Substitutions in a nanobody designed against ferrous iron transport protein A

A loop proline, surrounded by three side chains of the starting nanobody, marked the site studied on ferrous iron transport protein A from Peptostreptococcaceae. All structures and outcomes described here were predictions from a structural model, plausible but never checked by experiment.

Target sequence: MRNLSDLGIGETAVIESIDITGILKRRIVDMGLTKGSTVKIERVAPLGDPIDIKVKNSHIAIRRSDATNIRIK

Starting nanobody: QVQLVESGGGLVQAGGSLRLSCAASGSISNIDNMGWYRQAPGKERELVAAINSGGNTVYADSVKGRFTISRDNAKNTVYLQMNSLKPEDTAVYYCNFLELLPIEGIRRSKYYWGKGTPVTVSS

Computed backbone of the complex, before any changes:
């Protein structure tokens, strides 16, 4: 199953699951990054980390290590 | 307000060397990525080299083995050592910093760009 780090700039996908726990998961879920949400990759830093994403009206930067724990359909 | 200031550019003969520096003026914290881009006349800006906070690097194929990027975190400064310069390296070189801003426990990226320093390599 693919994860969020497999997407290139401008690509979109639908979230399947989030294997992140604790306070970080709660915060990203509050911003709308949940199962069934559509996410778009807006920018990737030259070494592949961090990754800037858009979900709903939120723009966040996530570490590649966190992105690998977010599975997509 | 943060400004990036490049230095070290100029005119050099092919086969020569230059060392570029780029430092932030003002307060900036949590710098994650630093990098160098270049733009030759009539061409698009391209990545030359980048370095992250862990010291990992990436280079454009055209400069591998000739250019070395390094950073000094205490001075918020990035360097580009350019050896074995070729006329094809002629361009304006821009530095770029990526700051990660922690807002309410999430992160947002902010990119800073220098104004550029011209490098001319004559044959």
């Amino acid at each position: 199953m693919r994860n969020l780090s497999d997407l290139g700039i401008g690509e979109t996908a639908v979230i399947e699951s989030i294997d992140i726990t604790g306070i970080l998961k709660r915060r990203i879920v509050d911003m709308g990054l949940t199962k069934g949400s559509t996410v778009k990759i807006e920018r990737v830093a030259p070494l592949g980390d961090p990754i800037d994403i858009k979900v709903k009206n939120s723009h966040i930067a996530i570490r590649r290590s966190d992105a690998t724990n977010i599975r997509i359909k | 307000q943060v400004q990036l200031v490049e230095s070290g550019g100029g005119l050099v003969q092919a086969g020569g060397s230059l060392r570029l520096s780029c430092a932030a003026s003002g307060s900036i914290s949590n710098i994650d990525n630093m990098g160098w881009y270049r733009q030759a006349p009539g061409k698009e800006r391209e990545l030359v080299a980048a370095i992250n906070s862990g010291g990992n690097t990436v280079y454009a194929d055209s400069v591998k083995g000739r250019f070395t990027i390094s950073r000094d975190n205490a001075k918020n400064t990035v360097y580009l050592q350019m050896n074995s310069l070729k006329p094809e390296d002629t361009a304006v070189y821009y530095c770029n910093f990526l700051e990660l801003l922690p807002i309410e426990g999430i992160r947002r990226s902010k990119y800073y760009w220098g104004k550029g320093t011209p490098v001319t390599v004559s044959s």

Residues were numbered sequentially along each chain, without an antibody scheme. The proline, target P46, lay against binder L47, A50 and V58, and its loop continued through target L47, D49 and P50. The binder's CDR3 reached across target strand residues R43, D52, I60 and A61 to a helix bearing R27 and M31. Each candidate was made from the best design so far, called the parent, and compared with it.

Candidate 1 carried N33Q in CDR1, where the asparagine had only grazed the target loop from A45 to P50. Predicted binding was essentially unchanged, and the parent was kept. The longer glutamine reached target L47 and hydrogen-bonded to the D49 backbone, but binder E104 lost a backbone hydrogen bond with target R27, which may have offset the gain.

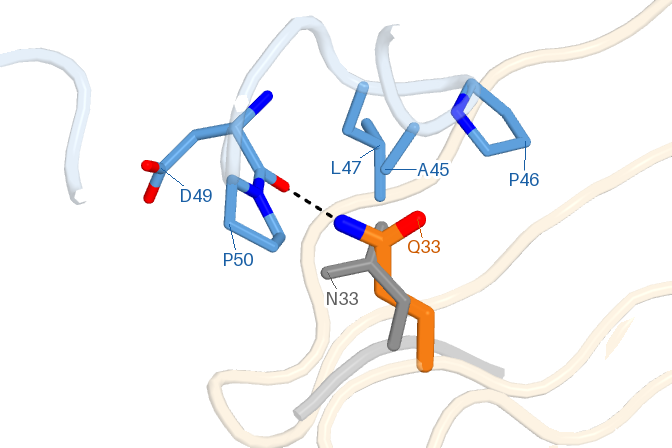
N33Q beside target P46, L47, D49 and P50, with the old side chain in gray, the new one in orange and target residues in blue. In every panel, a dashed line is a polar contact in that particular model; the text follows the consensus of the predictions, so the two can differ.

Candidate 2 combined A50G/V58M/R108V. In CDR2, A50 and V58 had rested on target P46, and V58 also on target L47, while R108 in CDR3 had brushed target H59 and A61. Predicted binding was far weaker. The nanobody could not be placed reliably, so its new contacts were unknown. Removing a methyl group and lengthening a neighbor may have spoiled the fit around the proline.

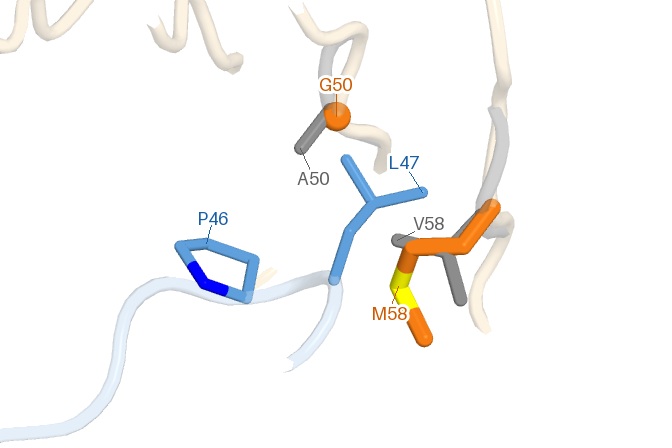
V58M and A50G near target P46 and L47, with the variant laid onto the parent's pose.

Candidate 3 changed only that lightly engaged arginine near target H59 and A61, as R108H. The substitution was predicted to be harmful. The histidine lay against target M31 and hydrogen-bonded to the H59 backbone, gains that did not explain the loss.

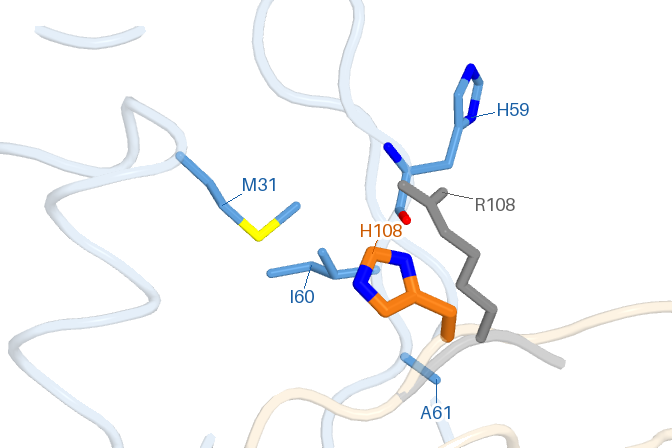
R108H with target M31, H59, I60 and A61.

In candidate 4, D32Y/L100V/R107S, the original D32 had formed a salt bridge with target R63, and L100 had covered target P50. Binder R107 had lain against target A61, pairing backbone to backbone, close to the like charge of R63. The set was predicted to weaken binding greatly, and no dependable bound arrangement emerged. Losing the salt bridge while shortening two contacting side chains probably outweighed any relief of repulsion.

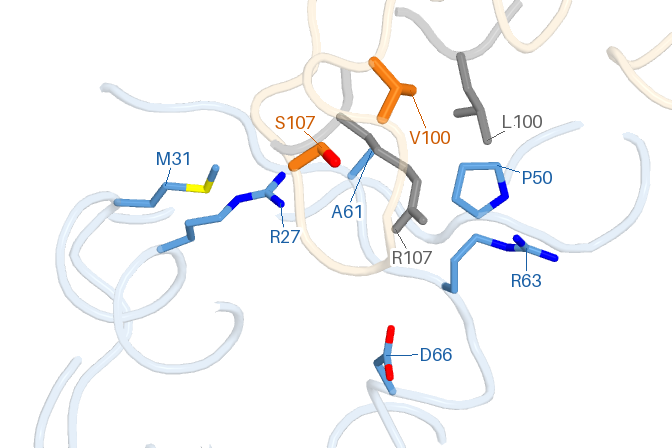
R107S and L100V with target R27, M31, P50, A61 and R63.

Candidate 5 introduced I103L at a CDR3 position with no persistent target contact. Predicted binding was stronger, and this became the parent. The leucine had no steady contact either, leaving the gain unexplained, although moving the side-chain branch away from the backbone may have altered the loop's preferred shape.

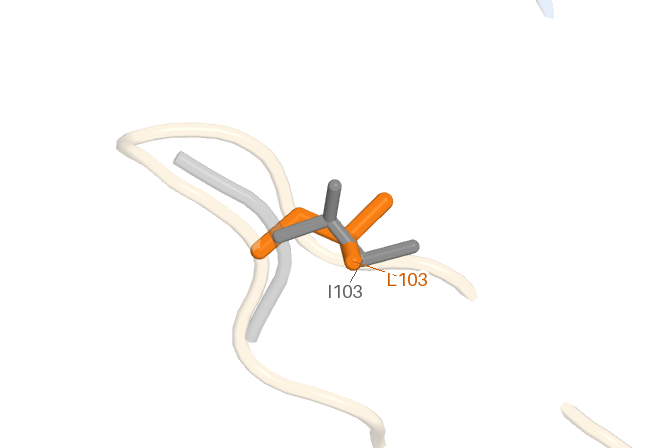
I103L, with no target residue close enough to be drawn.

Candidate 6, I106P, replaced a CDR3 isoleucine that lay against target M31 and I60. It was predicted to weaken binding. The proline met L24 and I28 on the target helix instead, and binder D32 no longer sat near target D49. The new helix contacts apparently did not make up for those given up.

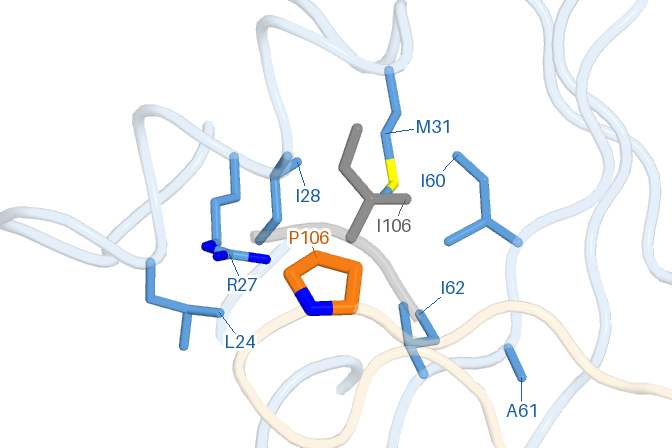
I106P with target L24, I28, M31 and I60, the parent laid onto the new pose.

Candidate 7, A50D/L98M/Y111S, altered residues that had touched target P46, P50 and R43, respectively. Predicted binding was much weaker, and the model settled on no clear complex. A charge beside the nonpolar proline or the loss of the aromatic ring on R43 could have been responsible, but the effects were not separated.

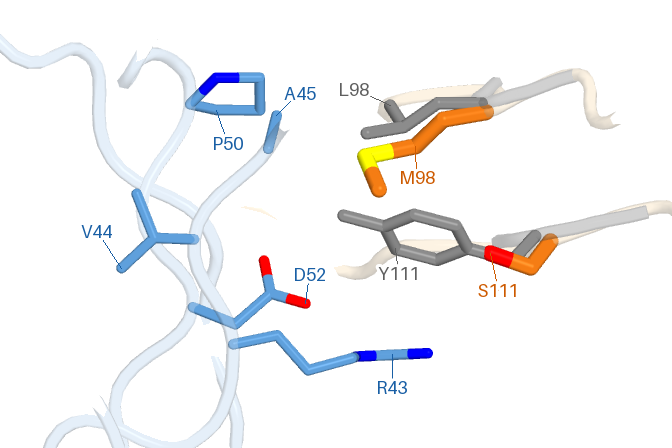
L98M and Y111S near target R43, A45, P50 and D52, with the variant laid onto the parent's pose.

Candidate 8 carried S109Q, at a CDR3 serine hydrogen-bonded to target D52. This single change was predicted to be very harmful and left the binder's placement uncertain. Glutamine can also donate hydrogen bonds, so its extra length was the likelier problem where the loop passed close to the target strand.

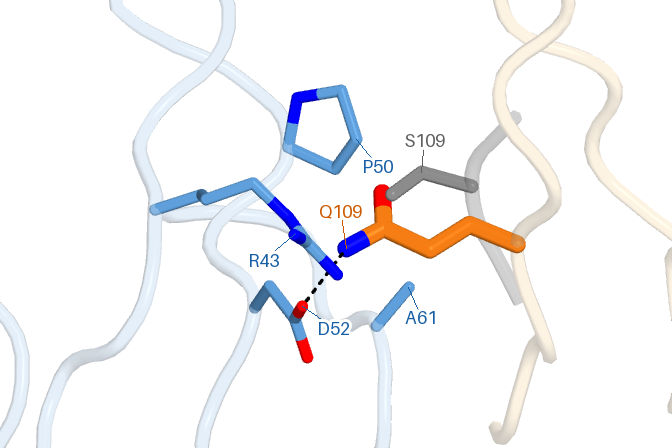
S109Q with target R43, P50, D52 and A61.

Candidate 9 was D32L/T57V/Y111W. Binder D32 had paired with target R63, T57 had skimmed target L47, and Y111 had leaned on target R43. Predicted binding was weaker. L32 met target P50, W111 covered target R43 and A45, and binder L100 reached R63. The added packing may have been worth less than the lost salt bridge.

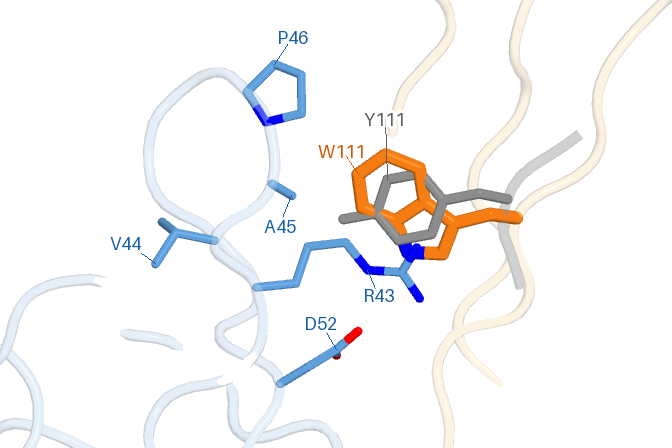
Y111W with target R43, A45, P46 and D52.

Candidate 10 brought together N33Q/I106P/R107Y. In the parent, N33 had grazed the target loop, I106 had touched target M31 and I60, and R107 had shared a backbone hydrogen bond with target A61. The combination was predicted to strengthen binding and was carried forward. Q33 lay on target L47 and bonded to the L47 and D49 backbones. P106 met target R27, I28 and M31, while Y107 kept the backbone bond and rested against A61 and R63. Binder V58 lost its contact with target P46.

Tyrosine probably suited the neighborhood of target R63 better than another positive charge did. However, R107Y was never tried alone, and its companions had singly been neutral or harmful in the predictions, so the gain may have depended on the combination. Notably, the proline here retained the M31 contact that it had lost on its own.

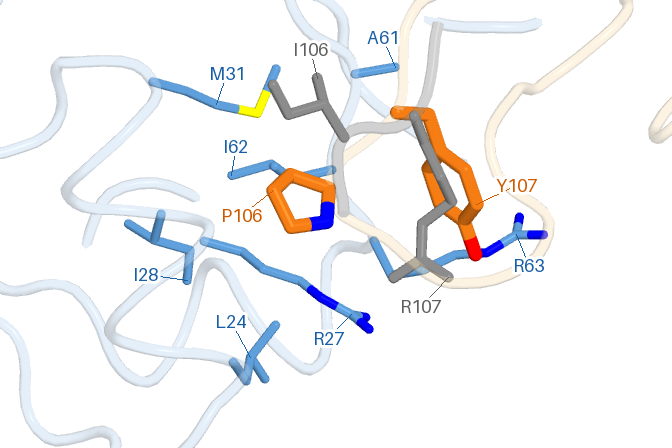
I106P and R107Y with target R27, I28, M31, A61 and R63.

Candidate 11, S29T/L101I, changed a CDR1 and a CDR3 residue, neither in steady contact with the target. The pair was predicted to be helpful and gave the next parent. Neither new residue engaged the target, but binder L103 gained a backbone hydrogen bond with target R27, E104 settled against that arginine, and V58 returned to target P46. Binder Q33 lost its bond to target L47. The two beta-branched side chains may have acted indirectly by shaping the loops.

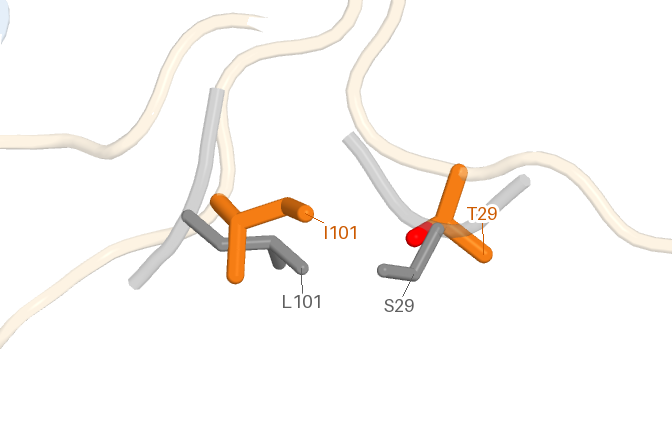
S29T and L101I, with no target residue near enough to be shown.

Candidate 12 carried Q33V/N52W. Q33 had contacted target L47 and bonded to the D49 backbone, whereas N52 in CDR2 had only brushed that leucine. Predicted binding was weaker. The tryptophan took over both of the glutamine's contacts, V33 hardly reached the loop, and binder V58 left target P46. The bulky ring may have displaced CDR2 while merely replacing existing interactions.

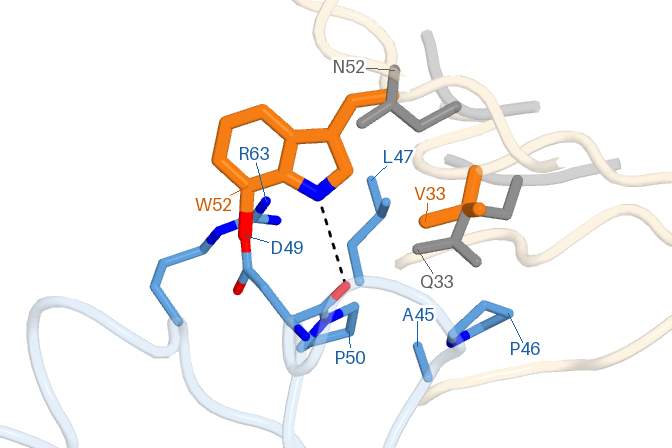
Q33V and N52W with target P46, L47, D49 and P50.

Candidate 13, L98T, replaced the CDR3 leucine resting on target P50. The change was predicted to be harmful. Threonine lost that contact and only grazed target R43, although binder Y111 gained a hydrogen bond to target D52. A short, polar side chain was probably a poor cover for the nonpolar proline ring.

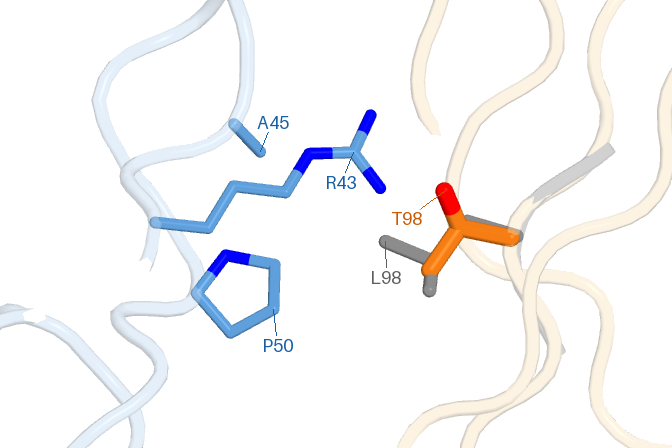
L98T with target R43, A45 and P50.

In candidate 14, L98I/L100W/Y107W, both leucines had touched target P50, and the tyrosine had lain along target A61. Together the substitutions were predicted to weaken binding. I98 shifted to target A45, W100 spread over target P50 and A61 to R63, and W107 reached target R27, M31 and I60 while keeping its backbone bond. Despite further gains elsewhere, binder E104 and P106 both lost R27, and P106 also lost target I28. The large rings may have crowded these residues off the helix.

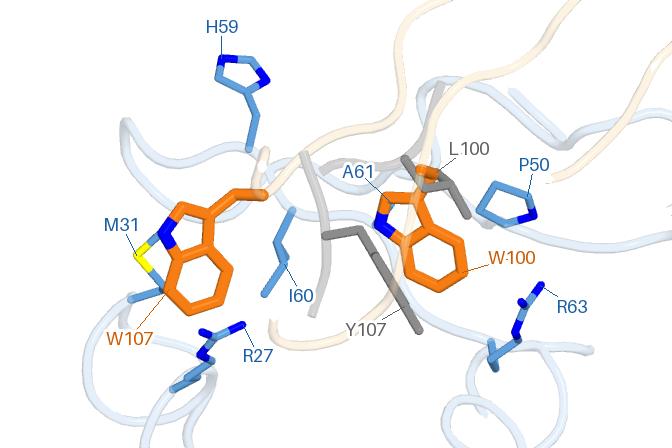
Y107W and L100W with target R27, M31, P50, I60, A61 and R63.

Candidate 15 was Q33E/E104G/P106L. Q33 had engaged target L47 and D49, E104 had touched target I23 and R27, and P106 had sat among target R27, I28, M31 and I60. The set was predicted to be harmless but no better, so the parent stayed. E33 lay against target P46 and L47 without the backbone bond, G104 made little contact, and L106 met target L24, R27, I28 and I62. The leucine's hydrophobic contacts may have balanced the losses.

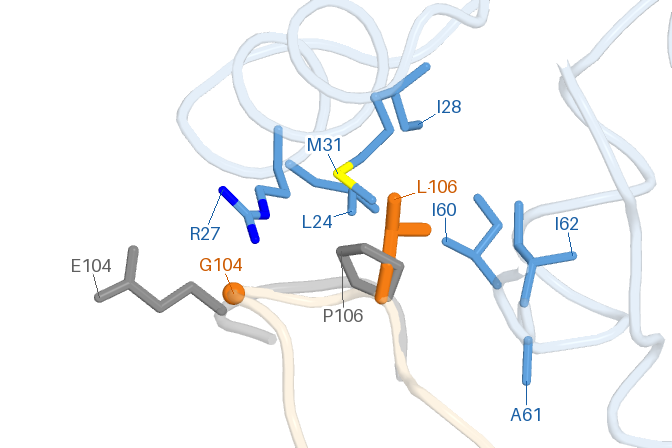
P106L and E104G with target L24, R27, I28, M31 and I62.

Candidate 16, D32E, lengthened the acidic residue paired with target R63. Predicted binding was about the same, and the substitution was not adopted. Glutamate preserved the salt bridge but approached the like-charged target D49, and binder Q33 slipped off target L47. Either acid appeared able to serve here.

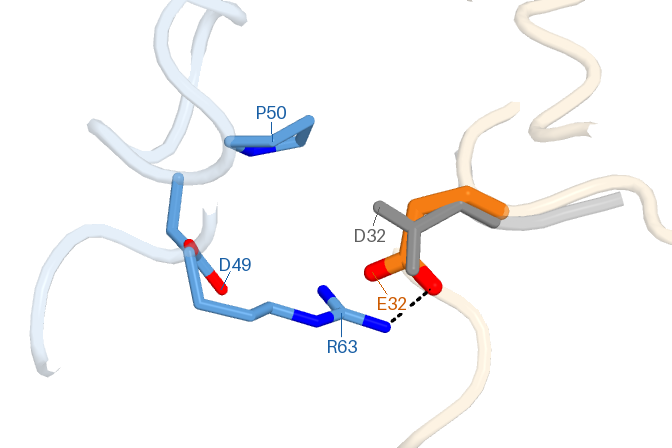
D32E with target D49, P50 and R63.

Candidate 17 combined N52E/E104K/Y111H. N52 had skimmed target L47, E104 had lain against target I23 and R27, and Y111 had covered target R43. Predicted binding was far weaker. E52 gained packing on target L47, but K104 put a positive charge beside R27, and H111 scarcely reached R43. Binder V58 and L98 also lost target P46 and P50, respectively. Since a candidate with glycine at 104 had been tolerated, repulsion seemed a likelier cause than loss of the acid, though the other substitutions may have contributed.

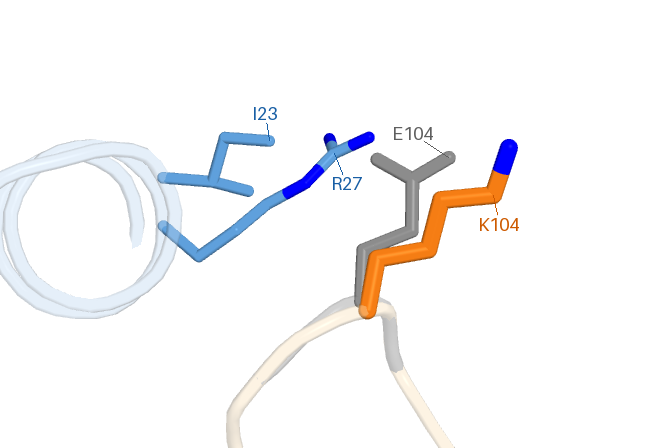
E104K with target I23 and R27.

The best design overall was candidate 11, which carried S29T/N33Q/L101I/I103L/I106P/R107Y relative to the start. Its predicted binding was far stronger than that of the starting nanobody, and its interface was modelled with confidence.

Final nanobody: QVQLVESGGGLVQAGGSLRLSCAASGSITNIDQMGWYRQAPGKERELVAAINSGGNTVYADSVKGRFTISRDNAKNTVYLQMNSLKPEDTAVYYCNFLELIPLEGPYRSKYYWGKGTPVTVSS

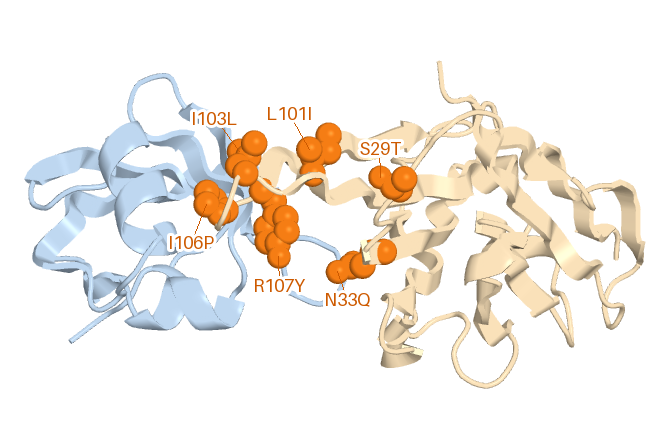
The whole final complex, with the target in pale blue, the binder in pale orange and side chains that differ from the start as orange spheres.

Taken together, the predictions favored a binder that covered the target loop with small or medium nonpolar side chains: binder L47, A50 and V58 around P46, and leucines at 98 and 100 on P50. They favored an acid at 32 facing target R63, a small hydrogen-bonding serine at 109 facing target D52, and tyrosines at 111 on target R43 and at 107, whose backbone paired with target A61. Glutamine at 33 reached the target loop's backbone but appeared dispensable. Against the target helix, proline or leucine at 106 served in combination with other substitutions, and conservative changes at 103 and at 29 with 101 seemed to help indirectly. The predictions disfavored glutamine at 109, threonine at 98 and histidine at 108. On the less certain evidence of combined substitutions, they also disfavored removing the acid at 32, disturbing the residues around target P46, placing a positive charge at 104 beside target R27, and adding tryptophans, even where these made new contacts.